Q: The target is an N-acetyltransferase from Actinomycetes, possibly just one domain of it: MEPSSRASGVRLLHDDDRDRYVALDGDEVVGVLYYGDEPSEEPTVRDLRSTVVAPERNGEGIGSTLVRFALDDVRRRGLMARPTCWFVRGWIQRHRVYADLLAEPSRERTQADPDDERNETL

The starting nanobody, numbered sequentially along its chain: QVQLVESGGGLVQAGGSLRLSCAASGSTSSIDFMGWYRQAPGKQRDFLAVILSNGNADYADSVKGRFTISRDNAKNTAYLQMNSLKVEDTAVYYCAAIFFDDGSRSYWGQGTQVTVSS

Co-folded model of the target and the binder:
């Protein structure tokens, strides 16, 4: 875990009214991770659906920071996660300490994801 | 478009309290974030606090525990309660309203002076 100073000047907030985690740099929103909850499952599953980073900020680690923030929040709340977002899936494969949060797949589609799109460097 | 007016600044003794207000008018539907910032003479502008429409807030470490941000969504107004003020809190305080829907757009108020005397 990072020390208390989160990524020099980028702040992470949970906007639960709009089902998103937000990265803010000063007065500028620089990244968002969108989700949807599936409360009919027990424990509730948070489906991490999409990670978007301002294109001019790609490669600064904002996407990775958002995913870590979201998964830490999922653990804190006693939820499970479903990595529908391909970036989140790849991230968890590289950070297996979070693999215990993965909900049983309801049958993840086996369709090919985009290959090495820019999102790998979010 | 969006106009922001800060108020509540003034002179206060060290250890005292002050409450700032920031009223937004104009096309104010869907303000995602409201925030407070400050700038002391010769210094860069510092982030202080930000609040989402759902009430979730975050603070700079230098003001945690002393400052509290809040907002009244019906009035499109943000507040900054500042307690235990120190001389180093002397600055012009600015409010910002931040919209996300079109790639992050922010609007700023004119600023209000806060002076803390020892």
């Amino acid at each position: 875990m990072e020390p208390s100073s989160r990524a020099s000047g980028v702040r992470l907030l949970h906007d639960d009214d709009r089902d998103r985690y937000v990265a803010l740099d000063g007065d500028e929103v620089v990244g968002v991770l969108y989700y949807g909850d599936e409360p009919s499952e027990e424990p509730t599953v948070r489906d991490l659906r999409s990670t978007v980073v301002a294109p001019e900020r790609n490669g600064e680690g904002i996407g990775s920071t958002l995913v870590r923030f979201a998964l830490d929040d999922v653990r804190r709340r006693g939820l499970m996660a479903r990595p529908t977002c391909w970036f989140v899936r790849g991230w968890i494969q590289r950070h297996r300490v979070y693999a215990d949060l993965l909900a049983e797949p309801s049958r993840e589609r086996t369709q090919a994801d985009p290959d090495d799109e820019r999102n790998e460097t979010l | 478009q969006v106009q922001l007016v800060e108020s509540g600044g003034g002179l206060v003794q060290a250890g005292g309290s002050l409450r700032l207000s920031c009223a937004a008018s104009g096309s104010t539907s869907s303000i995602d974030f409201m925030g407070w910032y400050r700038q002391a003479p010769g210094k860069q502008r510092d982030f202080l606090a930000v609040i989402l429409s759902n009430g979730n807030a975050d603070y700079a470490d230098s003001v945690k525990g002393r400052f509290t941000i809040s907002r009244d969504n019906a009035k499109n107004t943000a507040y900054l309660q500042m307690n235990s003020l120190k001389v180093e809190d002397t600055a012009v305080y600015y409010c910002a309203a931040i919209f996300f829907d079109d790639g992050s757009r922010s609007y700023w108020g004119q600023g209000t002076q806060v002076t803390v005397s020892s």

A: The structures and outcomes here are all computed predictions, with no binding measured.

Q: The binder's N54, in CDR2, hydrogen-bonds to the target's D16. Would N54S be expected to raise or lower binding?

A: Raise it, most likely. Serine gives up that bond and only grazes the target's D17, while the binder's framework Y37 gains contact with the target's D27. These contacts offer no clear explanation. N54S joins the baseline, the best design so far.

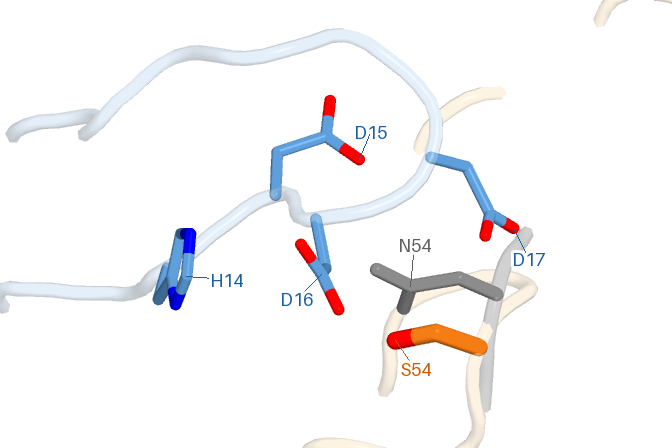
N54S near the target's D16 and D17, with the old side chain gray, the new one orange and target residues blue. In every panel, a dashed line is a polar contact in that particular model; a bond that most other predictions lack is treated as absent in the text.

Q: In CDR3, the binder's F100 rests on the target's V29 and V32. Claim: F100S binds better than the baseline. Agree or disagree?

A: Disagree; it is predicted to bind far worse, and no reliable pose emerges. A small polar serine probably cannot cover the two valines as the ring does. F100 stays.

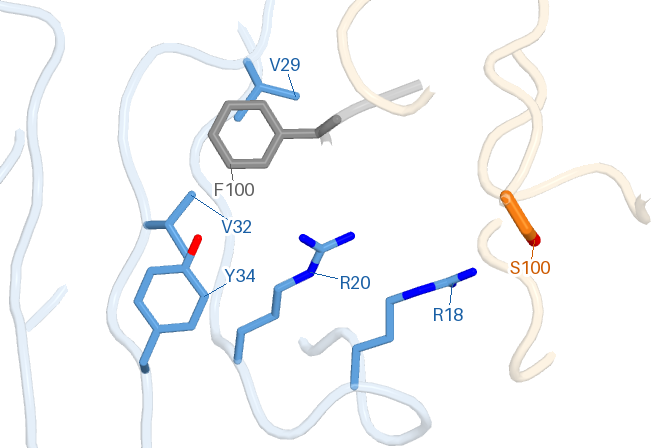
F100S overlaid on the baseline pose, near the target's V29, V32 and Y34.

Q: Assume D102G is introduced, at a CDR3 residue with no consistent target contact. Is binding predicted to drop?

A: No, it's predicted to rise. Glycine makes no consistent contact either, so the effect may be indirect, perhaps through an easier loop turn or less negative charge facing an acidic target. D102G is carried forward.

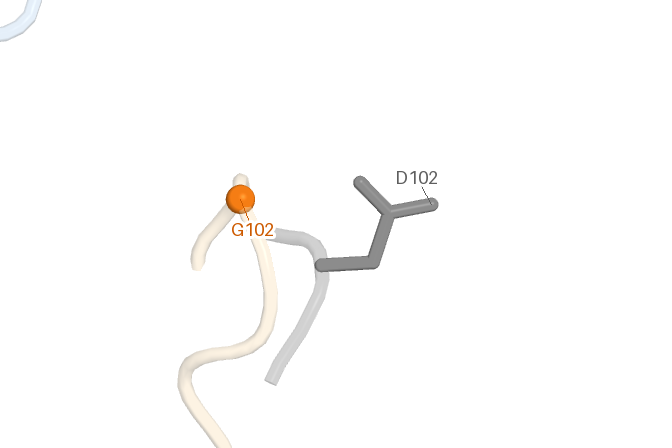
D102G, with no target residue near enough to draw.

Q: The binder's S104, in CDR3, lies against the target's E28 and V29 and hydrogen-bonds to the V29 backbone. Would S104R be expected to raise or lower binding?

A: Lower it, most likely, and by a lot. Arginine keeps both V29 contacts and forms salt bridges with the target's E28 and E56, though it no longer packs against E28. Exposed salt bridges may not repay the cost of confining a long side chain. S104 stays.

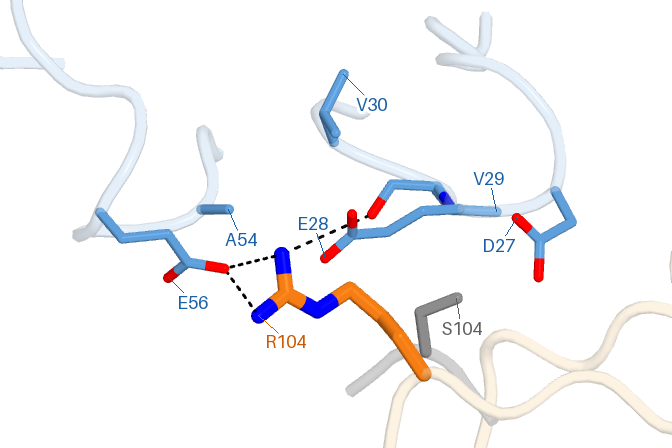
S104R with the target's E28, V29 and E56.

Q: In CDR2, the binder's L52 sits against the target's L13 and D15. Claim: L52W is the better binder. Agree or disagree?

A: Disagree; predicted binding is much worse, with no trustworthy pose. Tryptophan is probably too bulky to fit against this strand. The baseline keeps L52.

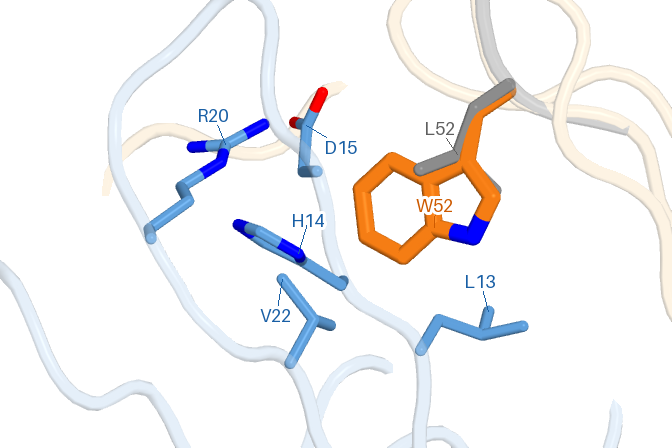
L52W overlaid on the baseline pose, beside the target's L13, H14 and D15.

Q: Assume I31F+F100Y is introduced. The binder's I31, in CDR1, grazes the target's R18, and F100 covers the target's V29 and V32. Is binding predicted to drop?

A: No, it's predicted to rise. F31 still only grazes R18, and Y100 keeps a ring on both valines. The binder's D32 gains packing against the target's R18, and its W108 gains a hydrogen bond to the target's D27. The interface may settle more snugly, but neither change can be credited alone. Both enter the baseline.

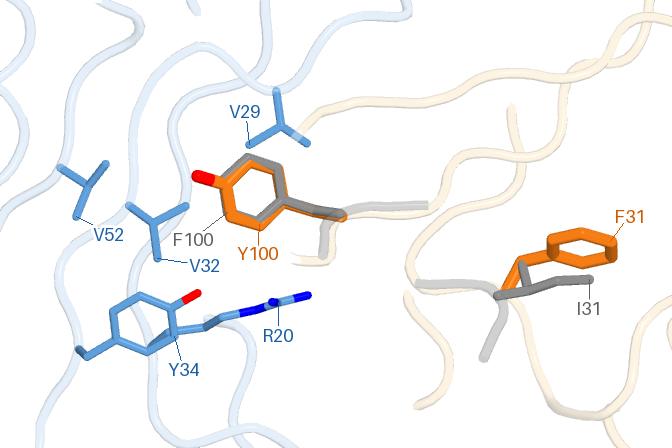
I31F+F100Y, with the target's V29, V32 and Y34.

Q: The binder's L52 touches the target's L13 and D15, its I98 in CDR3 touches D27, and its Y100 touches V29 and V32. Would L52I+I98N+Y100L be expected to raise or lower binding?

A: Lower it sharply, most likely. The variant has no convincing pose. Losing the ring at 100 is a plausible cause, but reshaping 52 or making 98 polar could also contribute. None is kept.

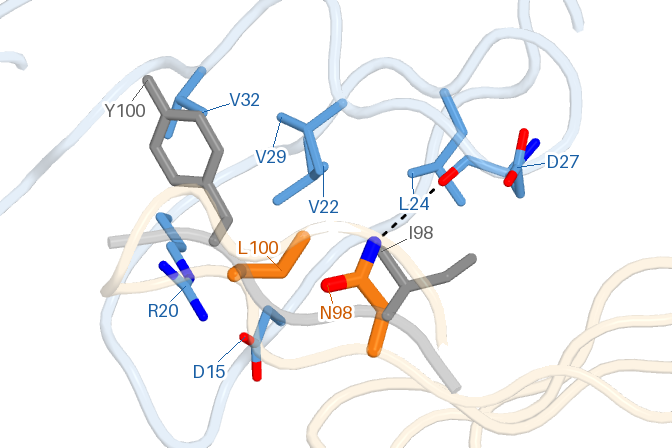
L52I+I98N+Y100L, with the target's D15, D27, V29 and V32.

Q: In CDR1, the binder's D32 lies against the target's R18 and forms salt bridges with R18 and R20, while F33 contacts the target's L13, V22 and V29. The binder's L52 meets L13 and D15. Claim: D32E+F33L+L52V binds better. Agree or disagree?

A: Agree, it is predicted to bind better. E32 still lies against R18 but bridges only to R20, L33 now contacts the target's L24, and V52 keeps both of leucine's partners. The binder's S54 also gains a hydrogen bond to the target's D16. Smaller side chains at 33 and 52 may seat the loops better, though their separate effects are unknown. All three are carried forward.

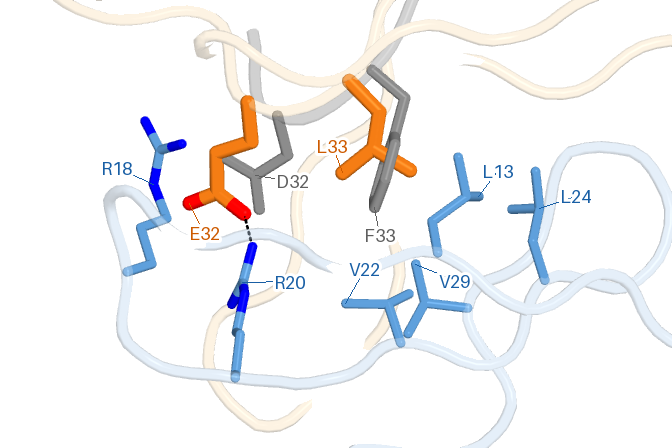
D32E+F33L+L52V, with the target's L13, R18, R20 and L24.

Q: Assume Y100R replaces the binder's ring over the target's V29 and V32. Is binding predicted to drop?

A: Yes, it's predicted to drop steeply, and the pose becomes uncertain. Arginine is large but flexible and charged, which suggests that size alone does not satisfy this hydrophobic patch. Y100 stays.

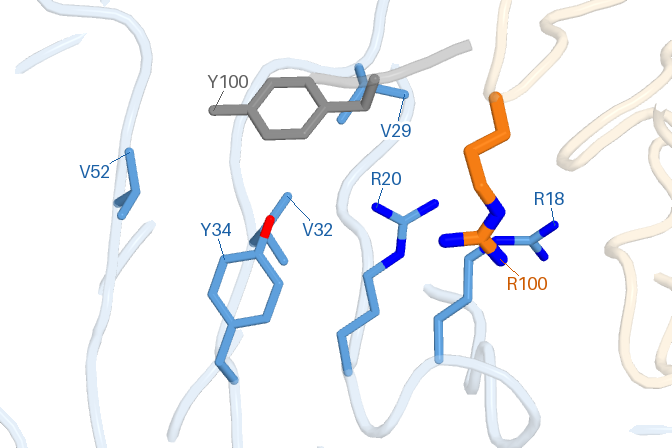
Y100R overlaid on the baseline pose, near the target's R20, V29 and V32.

Q: The binder's E32 contacts the target's R18 and R20, its V52 contacts L13 and D15, and its Y100 contacts V29 and V32. Would E32D+V52L+Y100F be expected to raise or lower binding?

A: Lower it greatly, most likely. Yet the packing persists, D32 bridges to both arginines, and F100 adds a backbone hydrogen bond to the target's R20, so the contacts don't explain the loss. All three are starting residues, which may fit less well alongside changes such as F33L. The baseline stands.

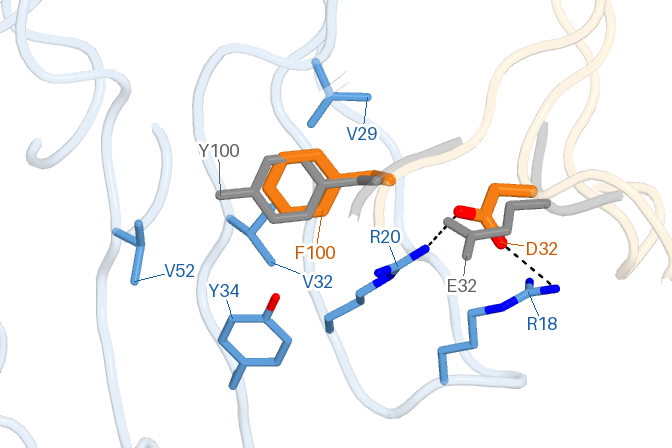
E32D+V52L+Y100F, with the target's R18, R20, V29 and V32.

Q: Claim: V52I, where the binder's valine meets the target's L13 and D15, improves binding. Agree or disagree?

A: Disagree; it is predicted to bind worse. Isoleucine touches the same two residues, so its extra carbon may simply crowd the site. Leucine served earlier, but in this baseline the compact valine appears to fit well, and it stays.

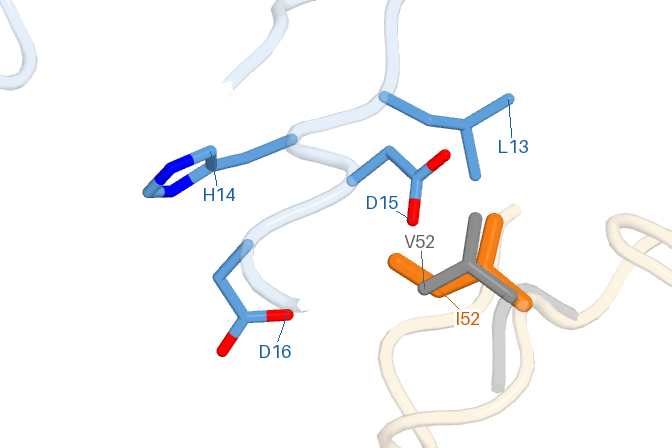
V52I beside the target's L13, H14 and D15.

Q: Assume S30R is introduced in CDR1, where the binder's serine just brushes the target's R18. Is binding predicted to drop?

A: No, it's predicted to stay about level. Arginine also only brushes R18, and at this edge it can probably point away from the like charge. The baseline keeps S30.

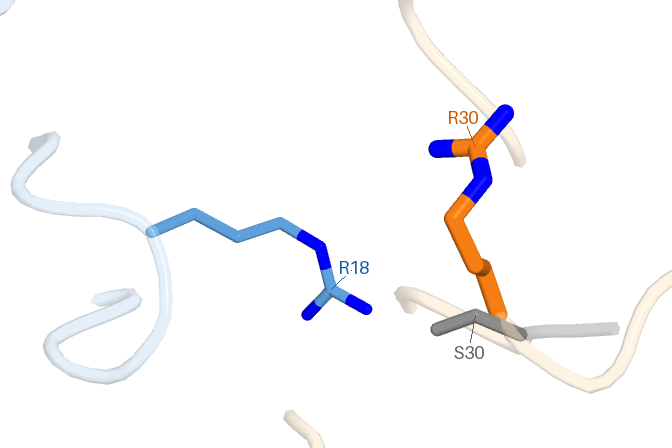
S30R near the target's R18.

Q: The binder's E32 lies against the target's R18 and forms a salt bridge with R20. Would E32S be expected to raise or lower binding?

A: Neither; it would likely leave binding about unchanged. Serine still touches R18 and hydrogen-bonds to the target's D15 and R20. Those bonds may make up for the salt bridge, so a negative charge seems optional here. E32 stays.

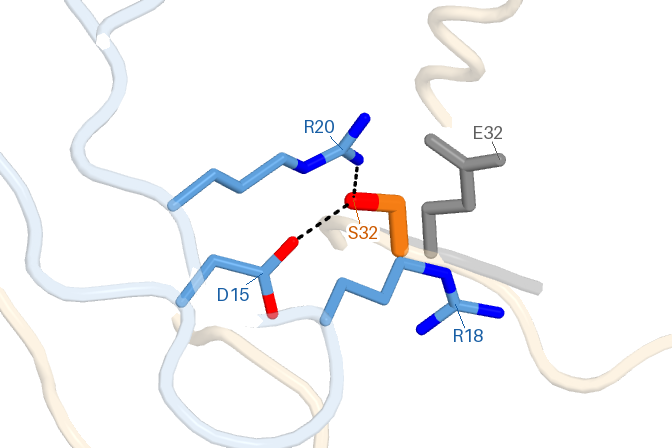
E32S with the target's D15, R18 and R20.

Q: The binder's F31 grazes the target's R18, its Y59 in CDR2 makes a backbone hydrogen bond to R11, and its Y100 covers V29 and V32. Claim: F31I+Y59I+Y100K binds better. Agree or disagree?

A: Disagree; it is predicted to bind far worse. The binder shifts position, none of the new residues holds a consistent contact, and its S53 loses a hydrogen bond to the target's R18. Lysine at 100 is a suspect, given the arginine result, but it is not isolated here. All three are dropped.

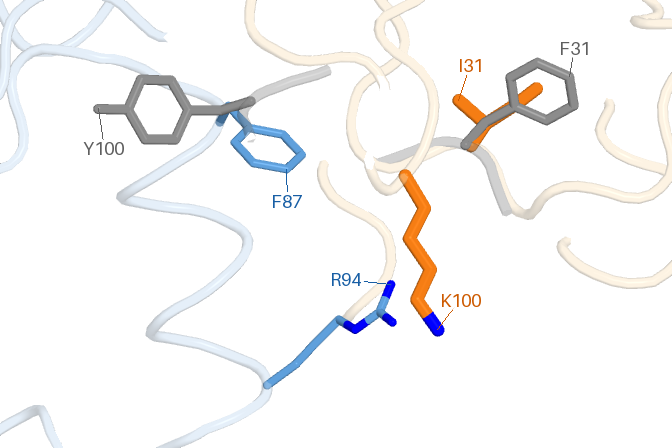
F31I+Y59I+Y100K, with the baseline binder overlaid on the variant's pose near the target's F87 and R94.

Q: Assume A57V+Y59H is introduced in CDR2. The binder's A57 lightly touches the target's L13, and Y59 has its backbone bond to R11. Is binding predicted to drop?

A: Yes, it's predicted to drop heavily, with no dependable pose. Histidine could in principle make the same backbone bond, so tyrosine may help shape this segment, or valine may crowd L13. Neither change is kept.

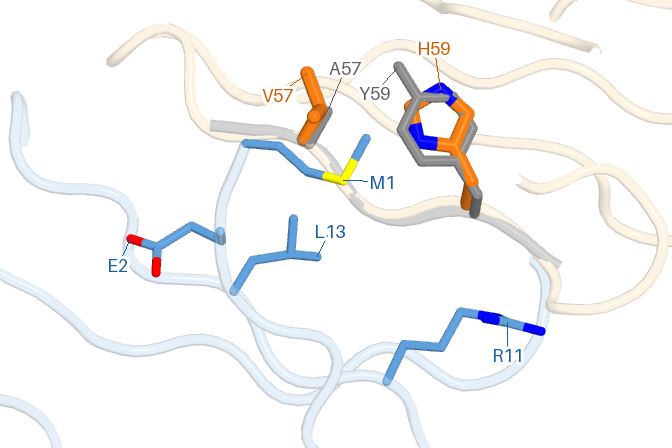
A57V+Y59H overlaid on the baseline pose, near the target's R11 and L13.

Q: The binder's V52 meets the target's L13 and D15, its N56 hydrogen-bonds to the H14 backbone, and its D58 forms a salt bridge with R11. Would V52L+N56P+D58E be expected to raise or lower binding?

A: Lower it substantially, most likely, and no clear pose is found. Proline cannot donate a hydrogen bond and may distort CDR2, while the other two changes lengthen side chains that already reach their partners. Any of these could matter. The baseline holds.

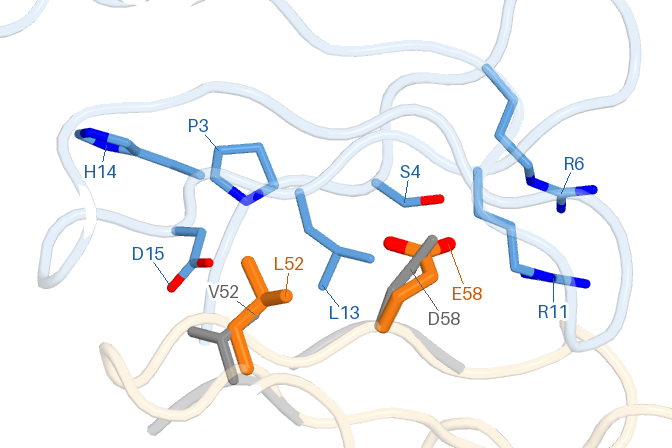
V52L+N56P+D58E overlaid on the baseline pose, near the target's R11, L13, H14 and D15.

Q: In CDR2, the binder's S53 hydrogen-bonds to the target's D17 and R18. Claim: S53Q is the better binder. Agree or disagree?

A: Disagree; it is predicted to be about equal. Glutamine bonds to R18 alone, suggesting that the D17 bond is dispensable when another polar side chain fills the position. S53 stays.

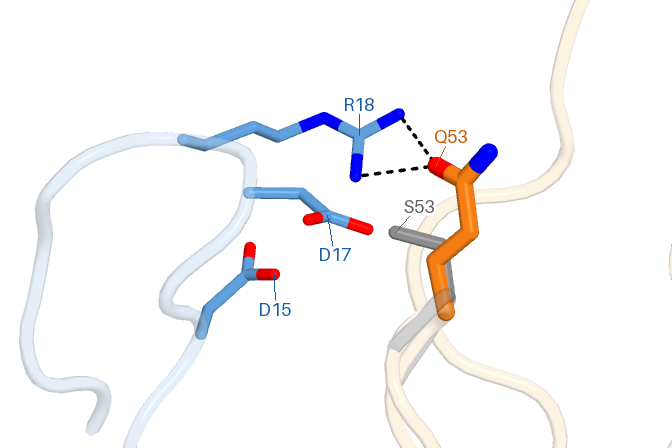
S53Q with the target's D15, D17 and R18.

Q: Assume E32F replaces the binder's glutamate, which touches the target's R18 and bridges to R20. Is binding predicted to drop?

A: Yes, it's predicted to drop a long way. The pose shifts, the ring lands on the target's V22 and V29, and the binder's V52 loses contact with the target's D15. Aspartate, glutamate and serine can all bond with R20, whereas phenylalanine seems to favor a nonpolar site at the expense of the overall fit. E32 stays.

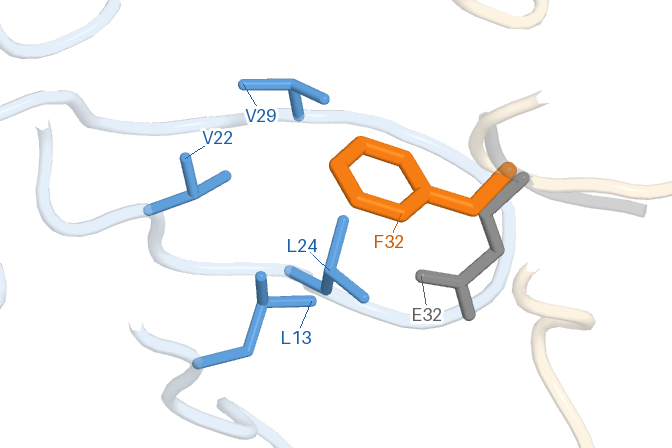
E32F, with the baseline binder overlaid on the variant's pose near the target's V22 and V29.

Q: Which design comes out best overall?

A: The one carrying I31F+D32E+F33L+L52V+N54S+F100Y+D102G. It is predicted to bind far better than the start, with a confidently modelled interface: QVQLVESGGGLVQAGGSLRLSCAASGSTSSFELMGWYRQAPGKQRDFLAVIVSSGNADYADSVKGRFTISRDNAKNTAYLQMNSLKVEDTAVYYCAAIFYDGGSRSYWGQGTQVTVSS

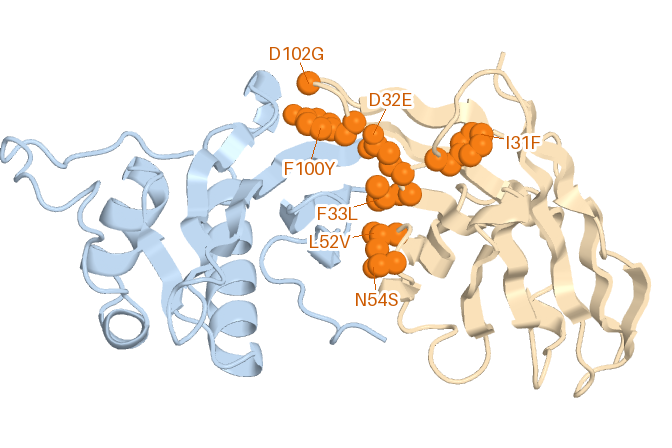
The final complex, with the target pale blue, the binder pale orange and side chains that differ from the start as orange spheres.

Q: What does this target want from a binder?

A: The predictions favor an aromatic ring at binder position 100 over the target's V29 and V32, with tyrosine in the best design. They favor compact hydrophobic residues at 33 and 52, against the target's L24 and L13 respectively, although leucine at 33 is never tested alone. Position 32 suits a hydrogen-bonding side chain facing the target's R20, either glutamate or serine. Serine is favored at 54 and 104, and glycine at 102, while 30 and 53 tolerate the polar alternatives tried.

The best model also keeps the binder's N56, D58 and Y59 along the target's R11 to H14 strand, with F47 on R11 and V50 on L13 and L24. The binder's Y37, I98, S106 and W108 surround the target's D27. The individual importance of these residues is untested.

The predictions disfavor small polar or positive residues at 100, tryptophan or isoleucine at 52, phenylalanine at 32, arginine at 104 and the combined changes tried across 56 to 59. Added salt bridges do not by themselves improve predicted binding, and fit appears to matter more.